The site on this target, a universal stress protein from Enterococcaceae, poses a mixed chemical problem. Exposed nonpolar side chains sit among acids, amides and lysines, so a binder must cover greasy surface without stranding the polar groups beside it. Every structure and change in binding described here comes from computation, not experiment.

Target sequence: MLEAQEYRSILVGTDGSEQAQQAFEKAVSVAKRNNAEIVVAHIIENKLYGGTMAFSTFSPDVVQEETNQAKELLESYKKIAKDLGYDRVKVTLEFGSPKVMMATELPEKYNTDLIMVGQSGLNAVERLVMGSVSDHIIRTAPCDVLVVRPE

Starting minibinder sequence: MKPKSINDLFFEVAKAKDPESVIEKAERIIKMLKEYGLVSLKYIKKLQELLKELKKKKDDKKAMERIKKAMFEVYQDYIKRQFEEEQEEKQ

Predicted structure:
Amino acid sequence: MLEAQEYRSILVGTDGSEQAQQAFEKAVSVAKRNNAEIVVAHIIENKLYGGTMAFSTFSPDVVQEETNQAKELLESYKKIAKDLGYDRVKVTLEFGSPKVMMATELPEKYNTDLIMVGQSGLNAVERLVMGSVSDHIIRTAPCDVLVVRPE
Amino acid sequence: MKPKSINDLFFEVAKAKDPESVIEKAERIIKMLKEYGLVSLKYIKKLQELLKELKKKKDDKKAMERIKKAMFEVYQDYIKRQFEEEQEEKQ
């Protein structure tokens, strides 16, 4: 007999915001109850290159610094989970569209059955405003979506 | 130490403005990445096909743009693989 109504794989995106961290902490609580794996993703957005200037203005040091900051952010999430007593946490660094990655690519890759998002996405200027990435996930995701409200 | 970092090699292709230099530098990077298995072959094959197009018509501005975009995708795959290896070592 298989257990019904059980989440096994939870996907949480982070941009380093307080709202993303709050969503992750809630995900840890949910994961403990379900013995679920959590995948924490940070997506470095690809920017369109116009003409010959966009790529030629990149310095390796600038690109590497952005990547190192993303790695440090993801490691901090593993530490948060460990401090909360949960170790079934994977982190992944991705490149692409946050909307497509969170709603389509990553759920397929990790067999995600719950996506947890903050109410306003990257910036919580106003709690009544749904972030564009969060709105897209709710409308298009192939699985359950839980919107985490700030306390 | 004499060898350039992989980042420096990608930067050199990004800065190259003439087709001959782009072809030469990109083929050098491709050879290194293939030999050491540093990126997925699908990205290398895409880049190689674009380089063949540029060799046929070296004033093809769109081919140059596609090659630089493809080089950026190769670099991203390299970075992602390095991070994945780091995560496996910490488990």
């Amino acid at each position: 007999m298989l257990e019904a109504q059980e989440y096994r794989s939870i996907l949480v995106g982070t941009d380093g915001s307080e709202q993303a961290q709050q969503a992750f902490e809630k995900a840890v609580s949910v994961a403990k109850r379900n013995n679920a794996e959590i995948v924490v993703a940070h997506i470095i957005e690809n920017k369109l290159y116009g003409g010959t200037m966009a790529f030629s203005t990149f310095s390796p040091d600038v690109v590497q610094e952005e990547t190192n900051q993303a790695k440090e952010l993801l490691e901090s999430y593993k530490k948060i989970a460990k401090d909360l007593g949960y170790d079934r946490v994977k982190v992944t660094l991705e490149f692409g569209s946050p909307k497509v990655m969170m709603a389509t690519e990553l759920p397929e890759k990790y067999n995600t059955d719950l996506i947890m998002v903050g109410q306003s996405g990257l910036n919580a200027v106003e709690r009544l405003v749904m972030g564009s990435v969060s709105d897209h996930i709710i409308r298009t995701a192939p699985c359950d979506v839980l919107v985490v409200r700030p306390e | 130490m004499k060898p350039k970092s992989i980042n420096d090699l990608f930067f050199e292709v990004a800065k190259a403005k003439d087709p001959e230099s782009v072809i030469e530098k990109a083929e050098r990077i491709i050879k290194m990445l293939k030999e050491y298995g540093l990126v997925s072959l699908k990205y290398i094959k895409k880049l190689q096909e674009l380089l063949k197009e540029l060799k046929k018509k070296k004033d093809d501005k769109k081919a140059m743009e596609r090659i630089k975009k493809a080089m950026f995708e190769v670099y991203q795959d390299y970075i992602k693989r390095q991070f994945e290896e780091e995560q496996e070592e910490k488990q």

The binder engages mainly through helix 4, with help from helix 1. Each mutant is built on the incumbent, the best design so far, and replacements always refer to binder residues.

## Mutant 1: K68L and Q76I

Lys68 grazes the target's Phe55, while Gln76 hydrogen-bonds to its Asn46 and rests on Phe95. If K68L and Q76I were made, binding would be expected to suffer, so the incumbent stays. The mutant has no reliable pose to inspect. Isoleucine cannot supply the hydrogen bond, which is one possible cause.

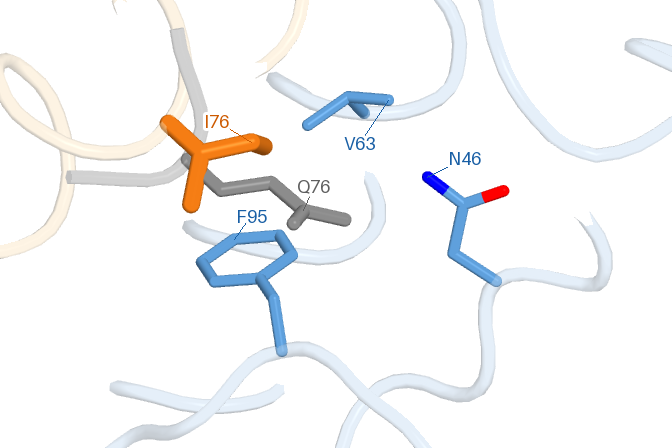
Q76I near target Asn46, Val63 and Phe95, with the old side chain gray, the new one orange and target residues blue. In every panel, a dashed line is a polar contact in that particular model; a bond that most other predictions lack is treated as absent in the text.

## Mutant 2: F11R and F72H

Phe11 lies on the target's Pro60, and Phe72 on its Phe55 and Phe58. Once F11R and F72H are made, the predicted interaction is strengthened, and both are carried forward. Arg11 keeps Pro60 and adds a salt bridge to target Asp61, while His72 keeps Phe58. The binder's Phe10 and Ala14 also settle onto Phe58, with Phe10 reaching Pro60 too. Arginine plausibly suits its spot because its stem can pack while its tip pairs with the acid.

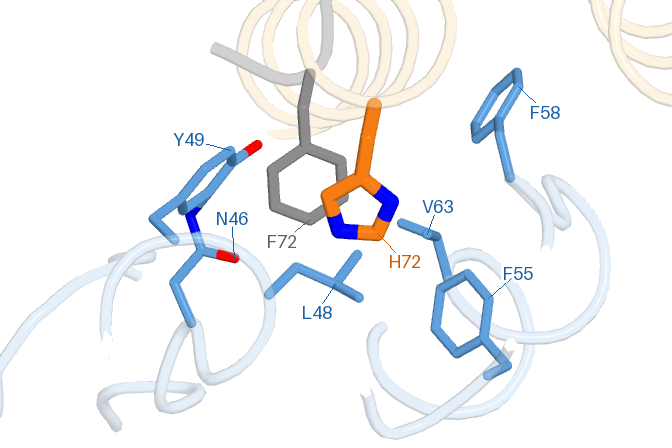
F72H with target Tyr49, Phe55, Phe58 and Val63.

## Mutant 3: K69F and H72F

Lys69 has no stable partner, and His72 touches target Phe58. Relative to the incumbent, the mutant with K69F and H72F is predicted to bind worse and is dropped. Phe69 only brushes Phe58, Phe72 meets both Phe58 and Val63, and the binder's Met71 loses Phe58. The added rings may displace useful packing.

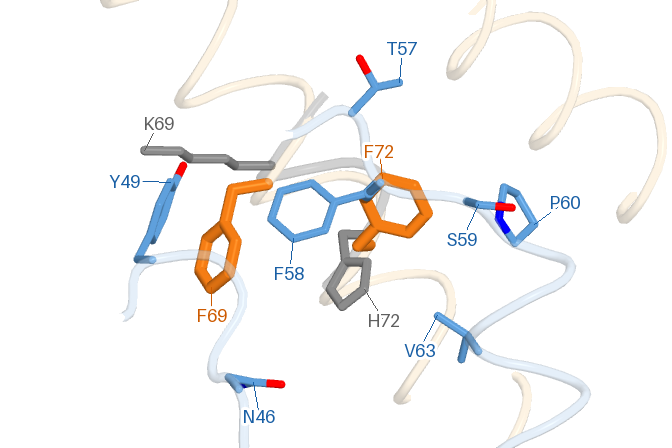
H72F and K69F around target Thr57, Phe58 and Val63.

## Mutant 4: Q87Y and Q91E

Gln87 hydrogen-bonds to target Lys78 and touches Val91, while the binder's Gln91, in a loop, skims target Lys90. Q87Y and Q91E, when placed in the incumbent, leave predicted binding about where it was, and neither is kept. Tyr87 retains Val91 and bonds to target Glu75 instead, and Glu91 leans on target Lys90. Trading one polar partner for another may come out even.

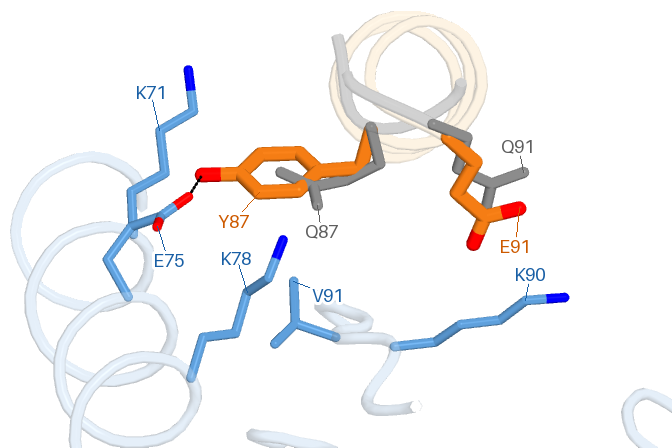
Q87Y and Q91E with target Glu75, Lys78, Lys90 and Val91.

## Mutant 5: K68R, E73F and Y75F

Lys68 touches target Phe58, and Glu73 has no lasting contact. Tyr75 covers target Phe58, Pro60 and Val63 and hydrogen-bonds to Gln64. If K68R, E73F and Y75F were made, binding would be expected to improve, so all three join the incumbent. Arg68 reaches target Ser56 and Thr57, and Phe73 reaches Asn46 and Met53. Phe75 keeps the nonpolar contacts, while the binder's Asn7 takes over the bond to Gln64. Broader packing may explain the gain, though no one replacement can claim it.

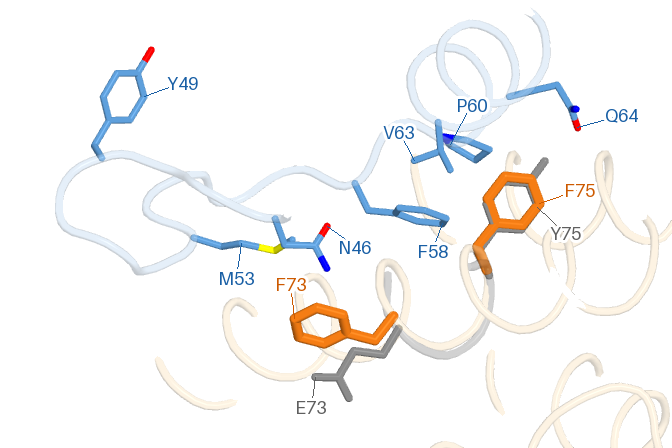
Y75F and E73F among target Asn46, Met53, Phe58, Pro60 and Gln64.

## Mutant 6: F10Y, E65Q and Q87A

Phe10 sits on target Phe58 and Pro60, and Glu65 has no steady partner. Gln87 bonds to target Glu75 and Lys78 and touches Val91. Once F10Y, E65Q and Q87A are made, the predicted interaction is severely undermined, and the incumbent stands. Tyr10 packs as before and Gln65 stays free, but Ala87 holds nothing, and the binder's Ala14 loses Pro60. Since tyrosine is tolerated at 87, the loss of both reach and hydrogen bonding there is a reasonable suspect.

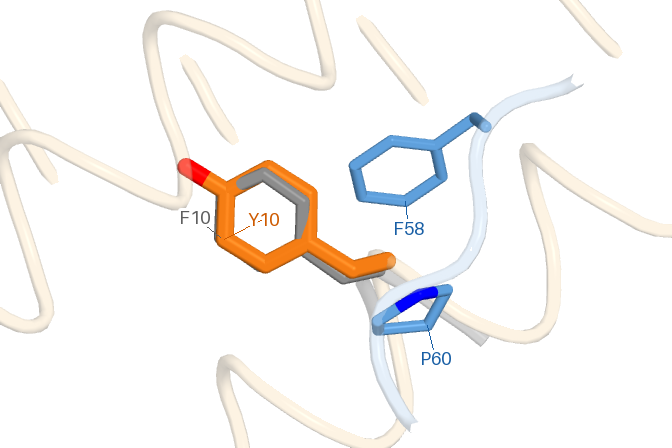
F10Y beside target Phe58 and Pro60.

## Mutant 7: R11L, E65A and K69I

Arg11 touches target Pro60 and pairs with Asp61, Glu65 is unengaged, and Lys69 now rests on target Met53. Relative to the incumbent, the mutant combining R11L, E65A and K69I is predicted to bind worse and is set aside. Leu11 keeps only Pro60, Ala65 finds no partner, and Ile69 just grazes target Leu48 and Thr57. The binder's His72 also loses Phe58. The missing salt bridge and thinner packing could both contribute.

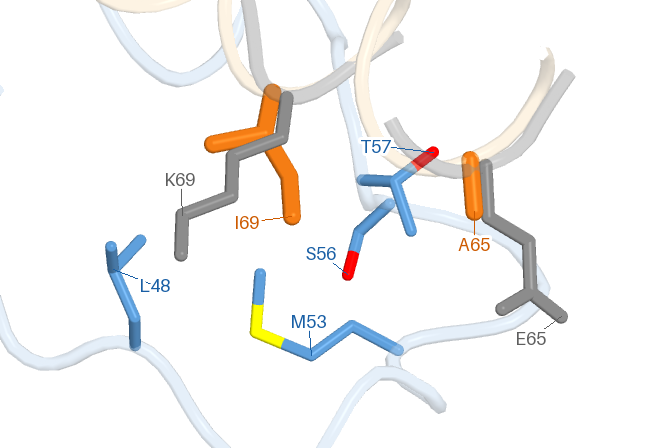
K69I and E65A near target Leu48, Met53 and Thr57.

## Mutant 8: F10V and K69F

Phe10 covers target Phe58 and Pro60, and Lys69 meets its Met53. F10V and K69F, when placed in the incumbent, shift predicted binding unfavorably and are not retained. Val10 keeps both partners, and Phe69 adds target Leu48 to Met53. These contacts do not explain the decline, although valine offers less surface than a ring.

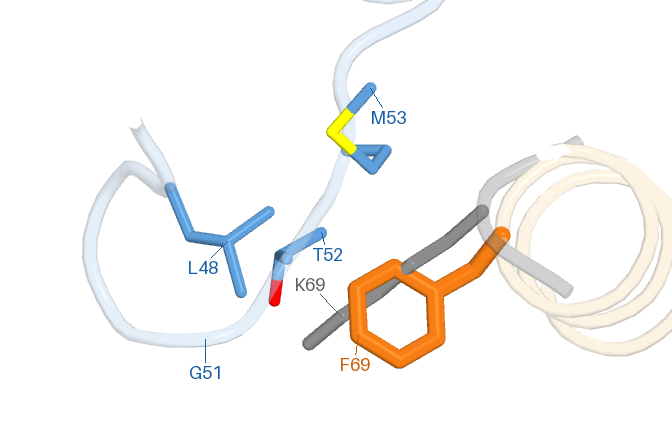
K69F near target Leu48 and Met53.

## Mutant 9: R11S and Q76N

Arg11 engages target Pro60 and Asp61, and Gln76 engages its Asn46 and Phe95. If R11S and Q76N were made, predicted binding would be compromised, so the incumbent remains. Ser11 and Asn76 keep the packing partners but lose the salt bridge and hydrogen bond. Nearby contacts rearrange, and the bond from binder Asn7 to target Gln64 disappears. Asparagine has glutamine's amide but is one carbon shorter, suggesting that reach matters.

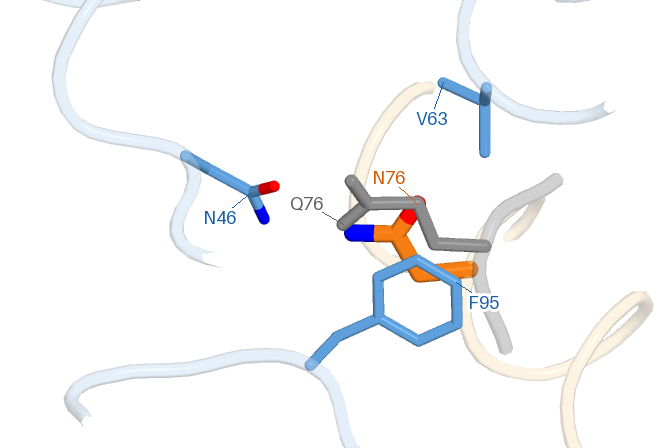
Q76N with target Asn46, Val63 and Phe95.

## Mutant 10: A14E and F75V

Ala14 and Phe75 both touch target Phe58 and Pro60, and Phe75 also meets Val63. Once A14E and F75V are made, the modelled interaction is undermined, and both are discarded. The new residues keep those partners, but Glu14 brings negative charge close to target Asp61. The binder's Asn7, Phe10 and Arg11 each lose a contact. Repulsion and a smaller side chain at 75 may together unsettle helix 1.

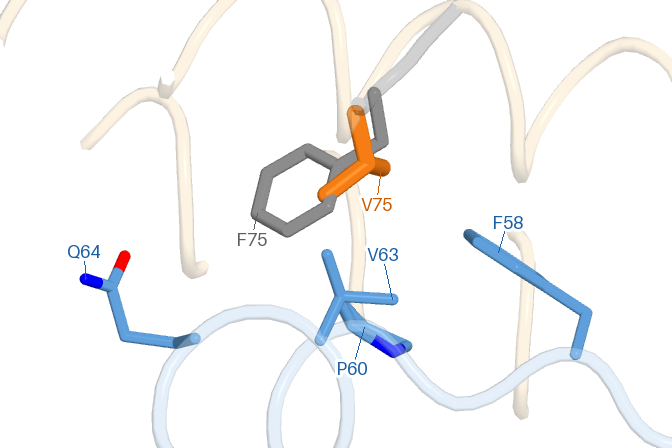
F75V facing target Phe58, Pro60 and Val63.

## Mutant 11: H72Q and I79L

His72 rests on target Phe58, and Ile79 on its Thr67. Relative to the incumbent, the mutant with H72Q and I79L is predicted to bind better and takes its place. Gln72 adds target Val63, Leu79 spans Val63, Gln64 and Thr67, and binder Glu84 no longer lies close to the like-charged target Glu94. Leucine may fit this helical surface better. Phenylalanine at 72 also reaches Val63 in a less favored mutant, so that contact alone is an unlikely explanation.

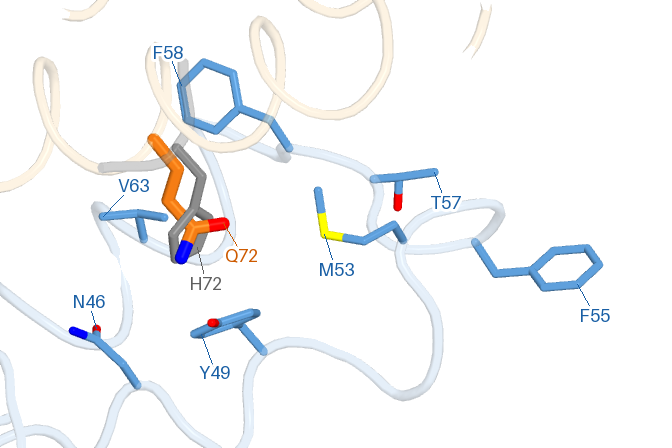
H72Q with target Tyr49, Phe58 and Val63.

## Mutant 12: F75W and K80Y

Phe75 covers target Phe58, Pro60 and Val63. Lys80 forms a salt bridge with target Glu94 but sits near its Lys109. F75W and K80Y, when placed in the incumbent, move predicted binding unfavorably and are left behind. Trp75 adds a bond to the Pro60 backbone, while Tyr80 touches target Phe95 and bonds to Lys109. These gains may not repay the lost salt bridge and the hydrogen bonds that binder Asn7 and Gln87 lose to target Gln64 and Glu75.

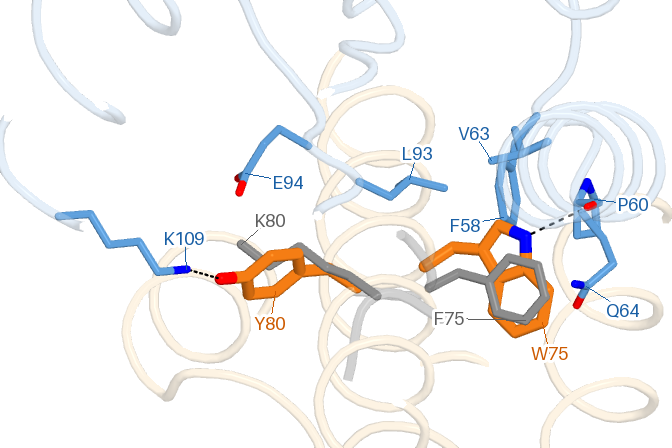
F75W and K80Y with target Phe58, Pro60, Glu94 and Lys109.

## Mutant 13: M71K and E84D

Met71 lies against target Phe58, and Glu84 brushes its Lys109. If M71K and E84D were made, predicted binding would be badly compromised, so the incumbent holds. Lys71 of the binder still meets Phe58, while Asp84 has no stable contact. Binder Lys80 gains bonds to the target's strand, but Gln87 loses target Glu75. Putting a charge into the nonpolar cluster around Phe58 may be the main cost.

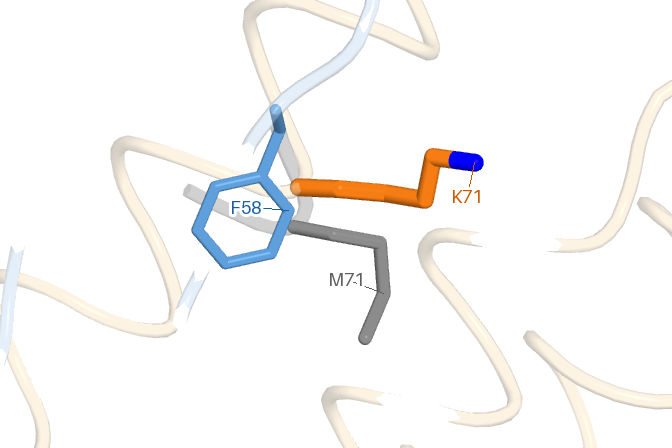
M71K beside target Phe58.

## Mutant 14: F10I, R68L and L79Q

Phe10 touches target Phe58 and Pro60, Arg68 now only skims its Ser56 and Phe58, and Leu79 spans Val63, Gln64 and Thr67. Once F10I, R68L and L79Q are made, the predicted interaction is greatly undermined, and none is adopted. Ile10 and Leu68 keep the same partners. Gln79 retains Thr67 and bonds to Gln64 but gives up Val63. A hydrogen bond may be poor compensation for nonpolar packing here, and losing the ring at 10 could add to the cost.

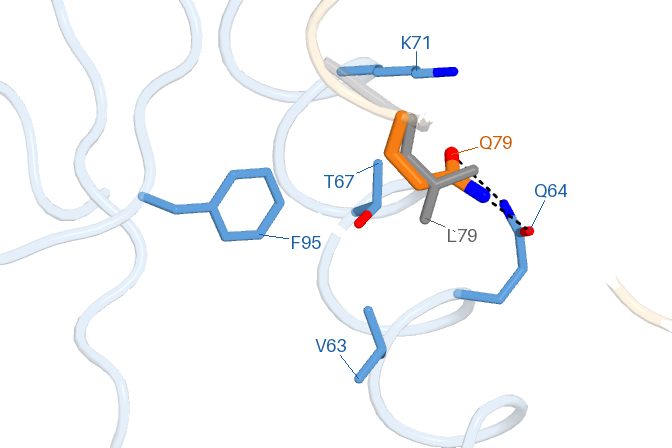
L79Q with target Val63, Gln64 and Thr67.

## Mutant 15: F10L and E65W

Phe10 rests on target Phe58 and Pro60, and Glu65 has no regular contact. Relative to the incumbent, the mutant pairing F10L and E65W is predicted to bind worse and is dropped. Leu10 keeps both partners, and Trp65 touches and hydrogen-bonds to target Ser56. The contacts leave this unexplained, but every mutant that replaces Phe10 fares worse in the predictions, hinting that its shape matters.

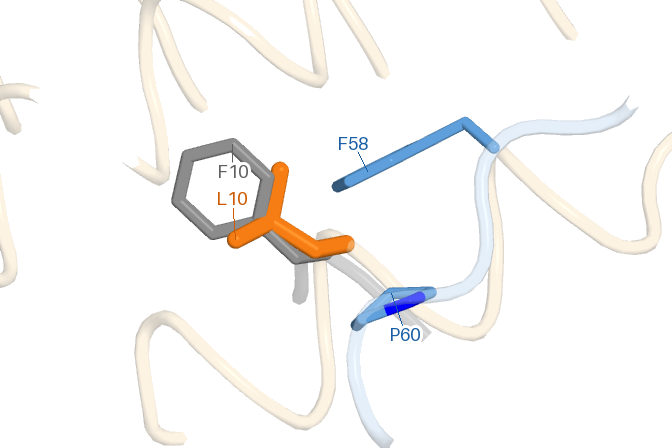
F10L against target Phe58 and Pro60.

## What the target wants

The best design is mutant 11, which differs from the start by F11R, K68R, F72Q, E73F, Y75F and I79L. It is predicted to bind far better than the start, with a confidently modelled interface.

Final sequence: MKPKSINDLFREVAKAKDPESVIEKAERIIKMLKEYGLVSLKYIKKLQELLKELKKKKDDKKAMERIRKAMQFVFQDYLKRQFEEEQEEKQ

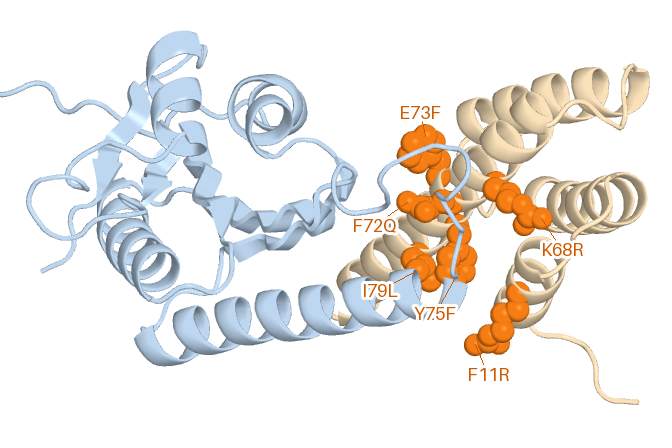
The final complex, with the target pale blue, the binder pale orange and side chains that differ from the start as orange spheres.

The predictions favor uncharged cover for target Phe58, Pro60 and Val63, supplied by binder Phe10, Ala14, Met71, Gln72 and Phe75, with leucine at 79 continuing along the target's helix. Binder Phe83, never varied, lies against target Lys71, Leu74, Val91 and Leu93.

Around this packing, they favor polar side chains that can reach their partners. Binder Asn7, Arg11, Gln76 and Lys80 meet target Gln64, Asp61, Asn46 and Glu94, respectively. Binder Gln87 bonds to target Glu75 and Lys78, while binder Glu86 and Lys90 pair with target Lys71 and Glu75.

Because replacements always come in groups, the cautions are inferences. The predictions argue against shortening the polar side chains at binder positions 11, 76 and 87, placing an acid at 14 or a charge at 71, and making 79 polar. They also disfavor replacing Phe10, putting a nonpolar residue at 69, or moving to valine or tryptophan at 75.